Mutations in a minibinder against a cyanobacterial HEPN domain protein

The binder covered a largely helical surface of an Apea-like HEPN domain-containing protein from Cyanobacteriota. Leucine, isoleucine and aromatic side chains lined the middle of this surface, with charged residues around its edges. All structures were computed, and every statement about binding rests on a prediction rather than a measurement.

Target sequence: MFLVQDSSLSRENRIKQFLTEEPSLSALLSVIHFEWTLRRAIIAIGTSPNVLVRAKLKNCHGLDKYKDVWKDEVFPNVQLRLPEVVQNWDGLGRAFRLRHRLVHGATSCEPGYARERVDWAIDAANDVRAICIDKNINLDARLPVRRNAKS

Starting sequence of the 93-residue minibinder: QEKSSEKSVEWALELAEFVVEFIAERVPDDDDDDDDEKFYKSIFKALKEVFKVIEKAMKSNNKKDAQEITRLVLKLVAKFAARFSYDYDDDDD

The predicted pose of the binder on its target:
């Protein structure tokens, strides 16, 4: 069931609500949110049939892999590379590094440190969503389907 | 002596509810292939652990059970995130 006013905004606000009590949780969730947003954008705007784009995304782990898939699949259609779309690319990179530390057993982080990275990840997701809006694509709805030509 | 454990259990339940819904919404679409079955079975197992501790915490209403819910939820989220996090990047430290 999806909310009328935008499930992405509601989820982003809920992620931020944990910053005081569970900053590690907020940091992890914000990057998951960004990756979900980005993967759906790549599928929606991509060049190849959906099955091939999803196959490329299955092996993505980290921003460098996402940049490569965006260049292959999305750049032909929007003429912008992923670091040009995300206004604070360095901030997004720092959010990904915090997620990596937390996944691999790092201790908890301070709320202020987490807040910056959560904000950067959420801002990045909205930067990607703006590209989709320019293409009349709603990432919270069912994505367009591209299939191989039969002949 | 009002109990922080009662507040902690309630807070932990709200956190668990959100995280479960958040993860469930991000399960791949029907067009995703089925070779991720082992990964999603492990997510399902982690969810069952969370629900078992929730049931215990509701009965006991103690702080240690609330802390265990929070720990399991963090572990669940980290497990989900780890599927896509193989690179080690430098950080701000």

The binder's first and third helices lay across target Ile15, Phe18, Leu25, Leu28, Leu29 and Ile32, while its acidic tail reached target Arg97, His100 and Arg101. Each design was made by mutating the best binder so far, called the reference, and was compared with it.

The first design changed leucine 15 to tyrosine in the first helix, where the leucine rested against target Phe18 and Leu25. Its predicted grip on the target was far looser, and no reliable bound arrangement emerged. A rigid ring with a polar tip probably fitted this hydrophobic site poorly.

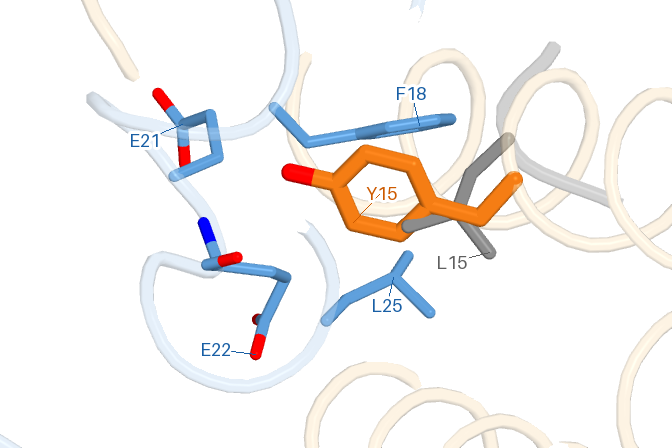
Leucine 15 to tyrosine beside target Phe18 and Leu25, with the old side chain gray, the new one orange and target residues blue. These views use one predicted model apiece and draw its polar contacts as dashes; the text goes by what most predictions agree on, which may be fewer bonds.

The second design combined arginine 26 to tyrosine, leucine 74 to proline and aspartate 93 to histidine. The arginine had hydrogen-bonded to target His33 and lain against Trp36, the leucine had met target Ser24 and Leu25, and the aspartate had paired with target Arg101. The modelled hold was much weaker, with no dependable placement. Proline may have disrupted the third helix, although its effect was not isolated.

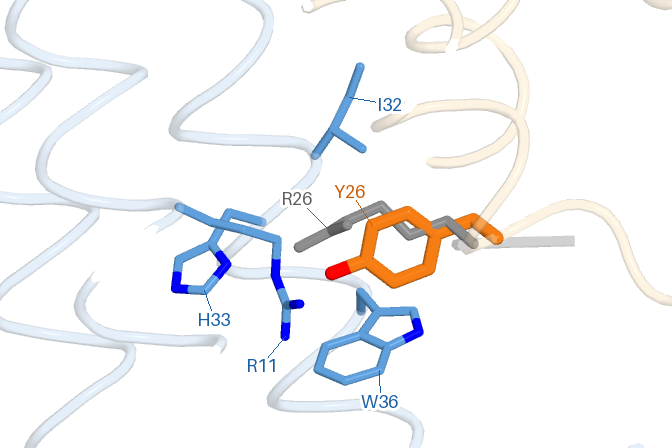
Arginine 26 to tyrosine near target His33 and Trp36, with the variant laid onto the earlier pose.

Next came phenylalanine 18 to methionine, alanine 82 to glycine and tyrosine 86 to phenylalanine. Binder Phe18 had nestled among target Arg14, Ile15, Phe18 and Leu29, while the alanine grazed target Val103 and the tyrosine met target His61. The model indicated severely impaired binding and could not position the binder with confidence. Losing the well-surrounded ring was a plausible cause, as was placing flexible glycine in a helix.

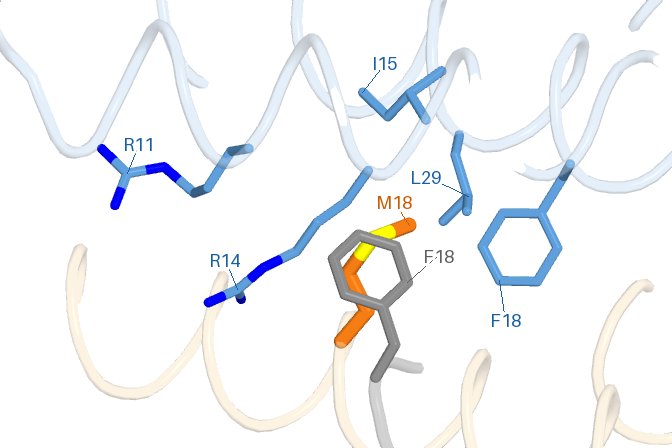
Phenylalanine 18 to methionine among target Arg14, Ile15, Phe18 and Leu29.

Glutamate 14 to glutamine, phenylalanine 18 to serine and phenylalanine 84 to leucine were then tested together. The glutamate had only brushed target Arg14, binder Phe18 occupied the site just described, and Phe84 lay against target Arg39. With these substitutions the protein was predicted to be a far weaker binder, and its position was unresolved. Removing two aromatic rings probably cost too much buried surface.

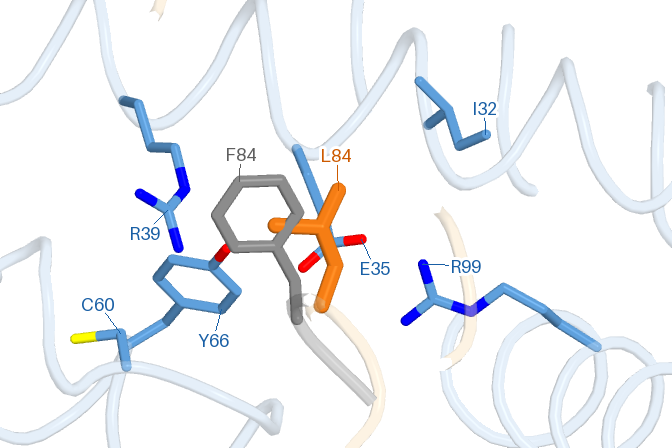
Phenylalanine 84 to leucine near target Ile32, Glu35 and Arg39.

The fifth design paired valine 19 to threonine with tyrosine 86 to glycine, replacing residues that contacted target Leu25 and His61, respectively. It was expected to bind more tightly and became the reference. Thr19 lightly touched target Phe18, Leu25 and Leu29, and Gly86 only skimmed His61. Glycine may have let the tail settle more easily, but these sparse contacts did not explain the gain.

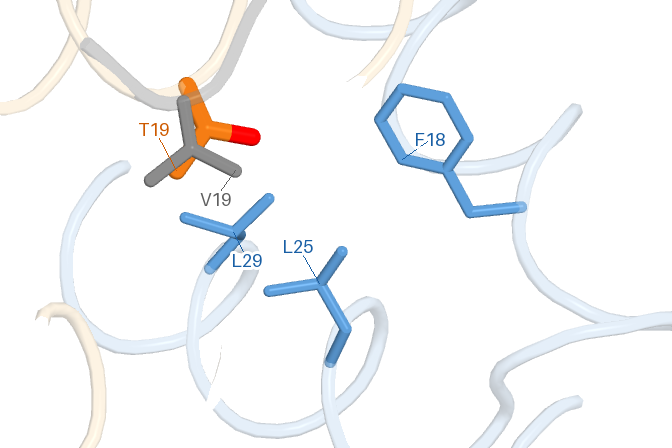
Valine 19 to threonine beside target Phe18, Leu25 and Leu29.

On this background, leucine 15 to tyrosine was combined with aspartate 34 to methionine. The leucine now touched target Phe18, Glu22 and Leu25, and the aspartate made marginal contact with target Lys58. The predicted effect was strongly unfavorable, leaving no credible complex. Given the first design, the tyrosine was probably sufficient to account for this.

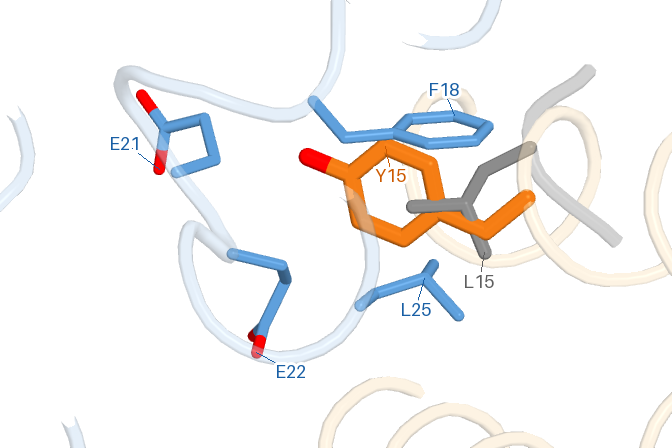
Leucine 15 to tyrosine near target Phe18, Glu22 and Leu25.

The seventh design carried phenylalanine 18 to tyrosine and leucine 74 to lysine. The ring had sat against target Arg11, Arg14, Ile15 and Phe18, and the leucine against target Ser24 and Leu25. The computed grip was much looser, and the binder's location was uncertain. Both mutations brought polar groups to hydrophobic contacts, where shedding water is costly, so either could have been responsible.

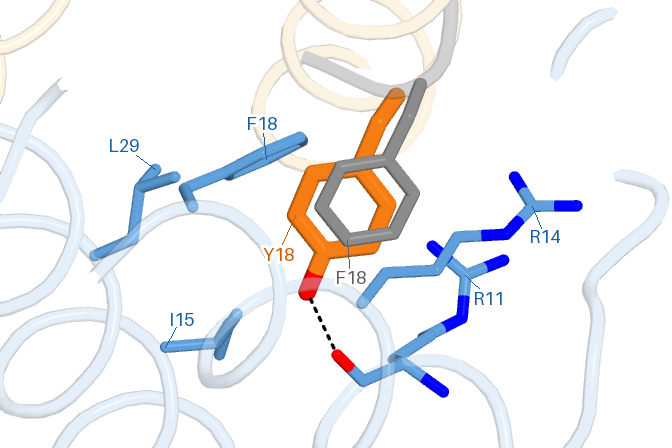
Phenylalanine 18 to tyrosine among target Arg11, Arg14, Ile15 and Phe18.

Glutamate 14 to aspartate, aspartate 87 to threonine and tyrosine 88 to histidine followed. The glutamate had a backbone hydrogen bond with target Arg14, and the two tail residues grazed target His100. The predicted hold was stronger, and all three mutations were carried forward. Asp14 kept the hydrogen bond and added a salt bridge to Arg14, whereas Thr87 and His88 made no lasting contact. The shorter acid may have placed its charge better, though it was not tested alone.

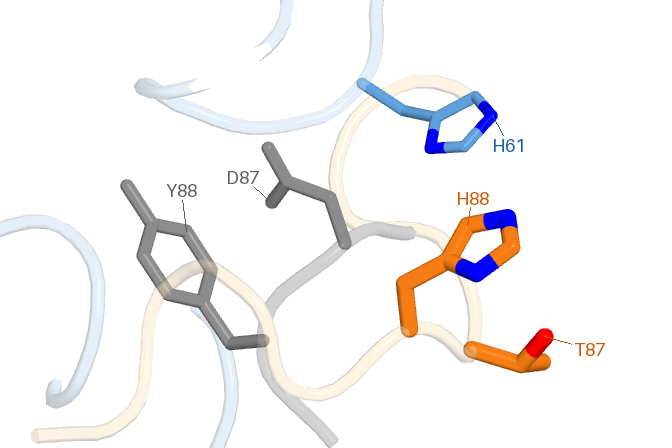
Aspartate 87 to threonine and tyrosine 88 to histidine near target His61, with the old binder laid onto the new pose.

The ninth design introduced tryptophan 11 to phenylalanine, leucine 15 to methionine and aspartate 34 to glutamate. The tryptophan had covered target Phe18, Glu21 and Glu22, the leucine had met target Phe18 and Leu25, and the aspartate had no stable partner. The model indicated improved binding, making this the new reference. Phe11 retained target Phe18 and Glu21, Met15 reached Glu22 as well as the leucine's partners, and Glu34 remained unengaged. A smaller ring beside a flexible nonpolar chain may have fitted more closely around target Phe18.

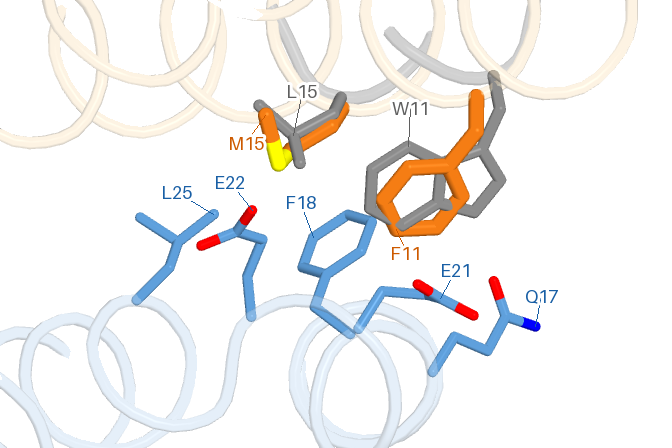
Tryptophan 11 to phenylalanine and leucine 15 to methionine beside target Phe18, Glu21, Glu22 and Leu25.

Phenylalanine 80 to histidine then altered a third-helix residue that lay on target Ile32. The result was a weaker predicted binder. His80 hardly reached Ile32, and binder Ala81 lost its contact there too. A salt bridge appeared between binder Asp36 and target Lys58, but apparently did not compensate for setting a smaller, polar ring against an aliphatic side chain.

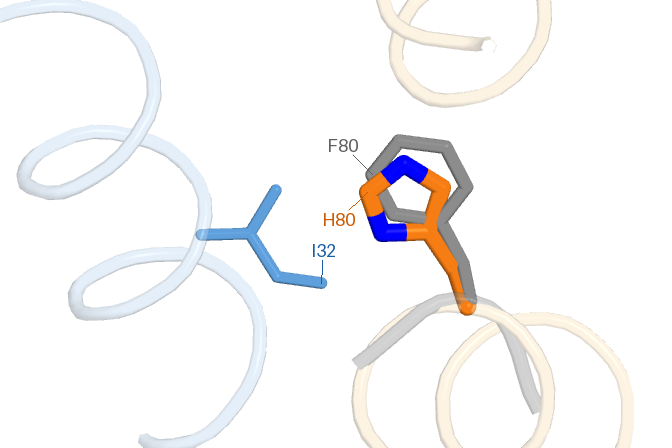
Phenylalanine 80 to histidine beside target Ile32.

The next design joined phenylalanine 84 to valine with aspartate 90 to isoleucine. The phenylalanine had rested on target Arg39, and the aspartate had no consistent contact. This variant was expected to bind far more weakly. Val84 kept only a backbone hydrogen bond with Arg39, Ile90 found no partner, and binder Ser85 no longer pressed against target Arg99. Valine probably could not replace the broad face that a ring offers an arginine.

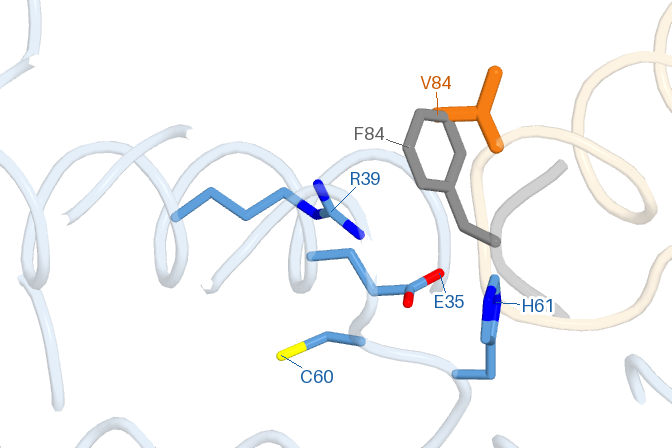
Phenylalanine 84 to valine near target Glu35 and Arg39.

Aspartate 35 to glutamate, serine 85 to tyrosine and aspartate 91 to tyrosine were made together. Binder Asp35 had paired with target Lys58, Ser85 had touched target Arg99 and hydrogen-bonded to His100, and Asp91 had been free. The predicted effect was unfavorable. Glu35 of the binder lost the salt bridge, while Tyr85 met target Ile32, Glu35 and Arg39, and Tyr91 met target Arg97. The tail gained backbone hydrogen bonds, but binder Val73 and Val77 left target Leu25, suggesting that new peripheral contacts came at the expense of central packing.

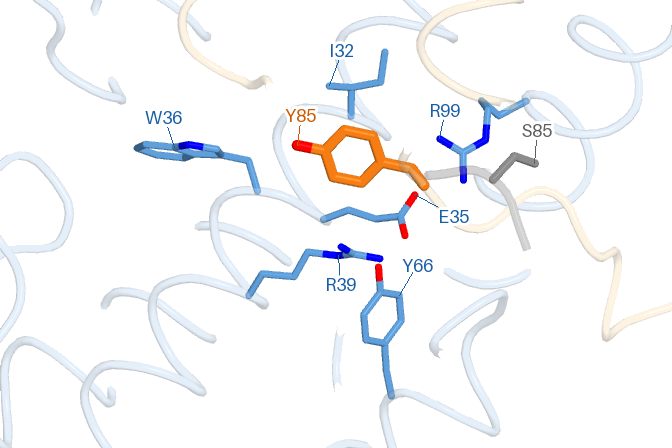
Serine 85 to tyrosine near target Ile32, Glu35, Arg39 and Arg99, with the old binder laid onto the new pose.

The thirteenth design comprised aspartate 33 to tyrosine, threonine 70 to valine and phenylalanine 80 to methionine. The original residues had formed a salt bridge to target Lys58 and contacts with target Glu22 and Ile32, respectively. The modelled grip was looser. Val70 and Met80 kept those partners, but Tyr33 had none. Target Glu22 passed from binder Met15 to Phe11, and binder Val73 lost target Leu25. The missing charge pair and shifted packing may both have contributed.

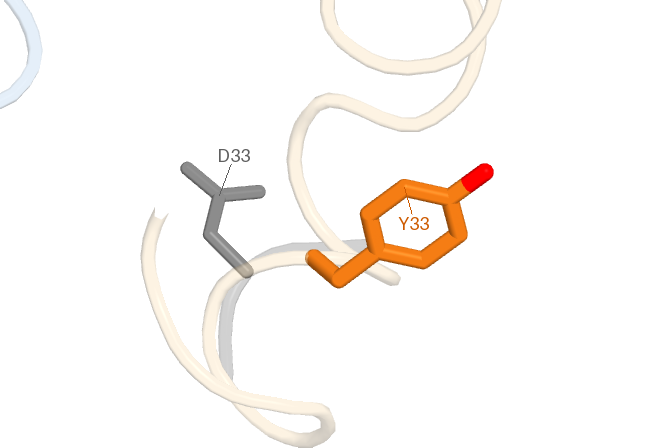
Aspartate 33 to tyrosine, with the old binder laid onto the new pose and no target residue close enough to draw.

Phenylalanine 22 to histidine was then combined with leucine 74 to tyrosine and aspartate 92 to lysine. Binder Phe22 had been surrounded by target Arg11, Ile15, Leu29, Ile32 and His33, the leucine touched target Ser24 and Leu25, and the aspartate had no regular partner. The predicted hold was far weaker. His22 made only glancing contacts and lost Ile15, while Tyr74 added target Leu28 and Lys92 stayed unengaged. Poor filling of the largely hydrophobic site around position 22 was the likeliest explanation.

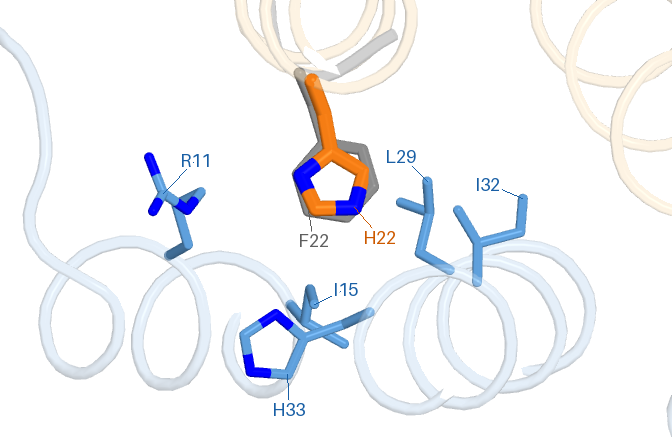
Phenylalanine 22 to histidine among target Arg11, Ile15, Leu29, Ile32 and His33.

Another design used phenylalanine 22 to leucine, arginine 26 to methionine and alanine 78 to glutamine. The phenylalanine filled that same site, the arginine lay on target Trp36 near the like-charged Arg11, and the alanine brushed target Leu28 and Val103. The model indicated greatly impaired binding. Leu22 contacted target Ile32, His33 and Trp36 but lost Arg11, Ile15 and Leu29. Met26 met target Glu35, Trp36 and Arg39, and Gln78 hydrogen-bonded to the backbone of target Leu102. Binder Phe80 and Ala81 both left Ile32, suggesting that the helices had shifted to a poorer fit.

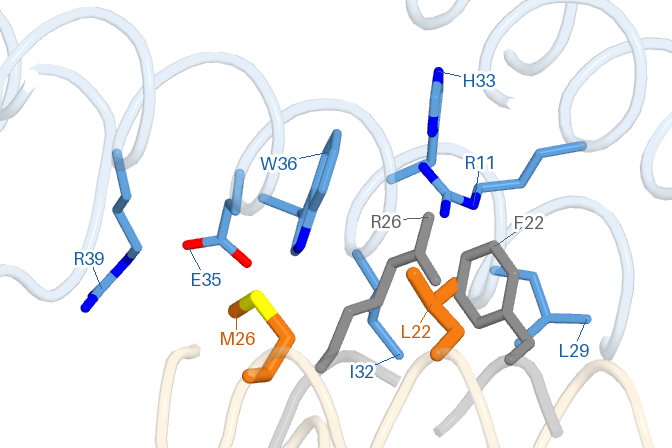
Phenylalanine 22 to leucine and arginine 26 to methionine near target Ile32, His33, Trp36 and Arg39.

Aspartate 14 to alanine, glutamate 25 to aspartate and aspartate 29 to glycine came next. The first two residues had formed salt bridges with target Arg14 and Arg11, respectively, and the third had skimmed target Phe2. These substitutions gave a much weaker predicted binder with no trustworthy placement. Removing one acid and shortening another may have broken both charge pairs.

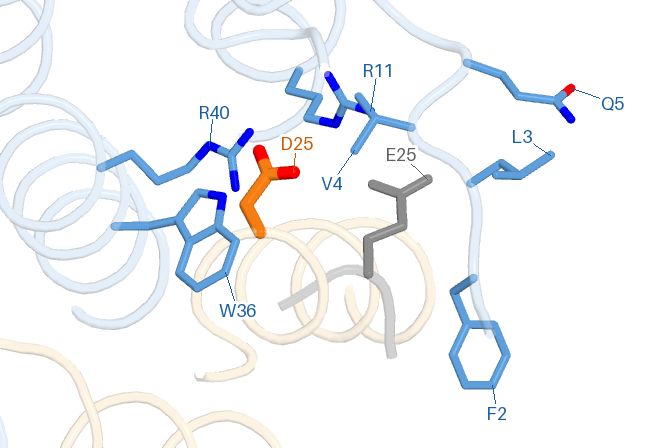
Glutamate 25 to aspartate near target Arg11, Trp36 and Arg40, with the variant laid onto the earlier pose.

Arginine 26 to aspartate was tested alone, reversing the charge of a residue that lay on target Trp36 and close to target Arg11. The variant was expected to bind far more weakly, and no convincing complex formed in the model. Arginine's long side chain against the tryptophan ring probably mattered more than any repulsion from Arg11.

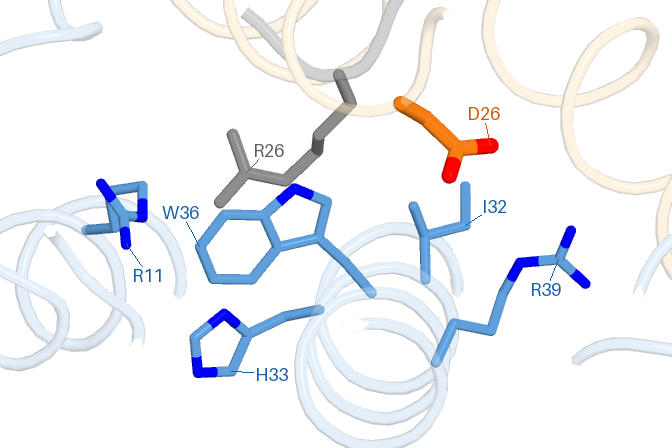
Arginine 26 to aspartate near target Arg11, His33 and Trp36.

Phenylalanine 51 to asparagine changed a second-helix residue with no persistent target contact. The predicted effect was favorable, and the mutation was kept. Asn51 also stayed clear of the target, but binder Phe80 and Phe84 both gained contact with target Trp36. The benefit was presumably indirect, perhaps through altered packing between the binder's helices.

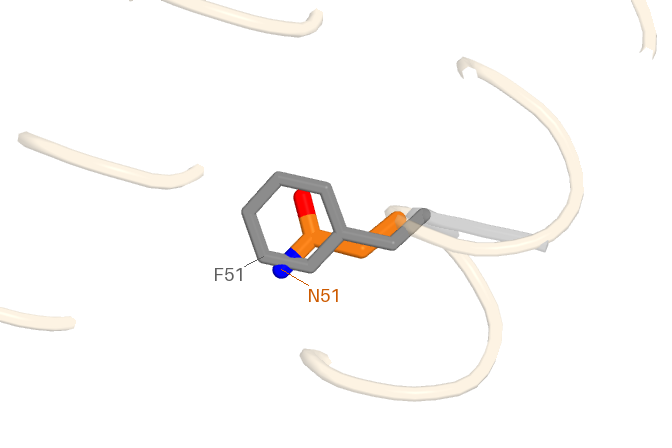
Phenylalanine 51 to asparagine, with no target residue close enough to draw.

This design was the best overall, with a confidently modelled interface and predicted binding far stronger than at the start. It carried Phe11, Asp14, Met15, Thr19, Glu34, Asn51, Gly86, Thr87 and His88.

Final sequence: QEKSSEKSVEFALDMAEFTVEFIAERVPDDDDDEDDEKFYKSIFKALKEVNKVIEKAMKSNNKKDAQEITRLVLKLVAKFAARFSGTHDDDDD

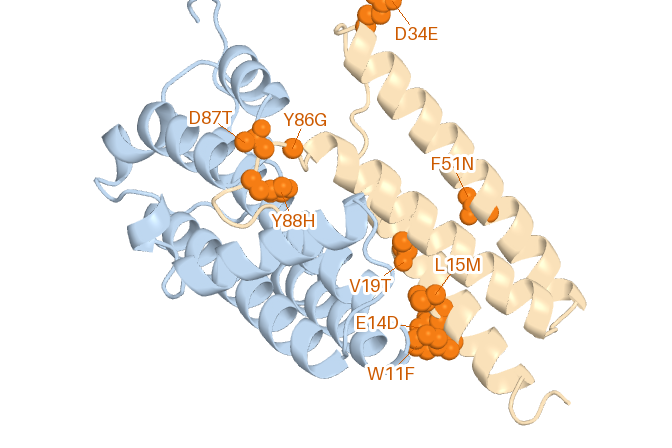
The final complex, with the target pale blue, the binder pale orange and side chains that differ from the start shown as orange spheres.

For this target, the predictions favored a nonpolar central face on the binder's first and third helices. Phenylalanines at binder positions 18 and 22 covered target Ile15 and Leu29, and those at 80 and 84 covered target Ile32, Trp36 and Arg39. Binder Phe11 and flexible Met15 suited target Phe18, while Val73, Leu74 and Val77 gathered around target Leu25. At the rim, the favored arrangement had Asp14 and Glu25 facing target Arg14 and Arg11, Arg26 against target Trp36, and a small Ser85 beside target Arg99 and His100.

The clearest changes to avoid, each tested alone, were tyrosine at binder position 15, histidine at 80 and aspartate at 26. Designs that replaced Phe18, Phe22, Leu74 or Phe84 also had much weaker predicted binding, although those mutations always came with others. Extra contacts at the edge did not appear to repay a loss of central packing.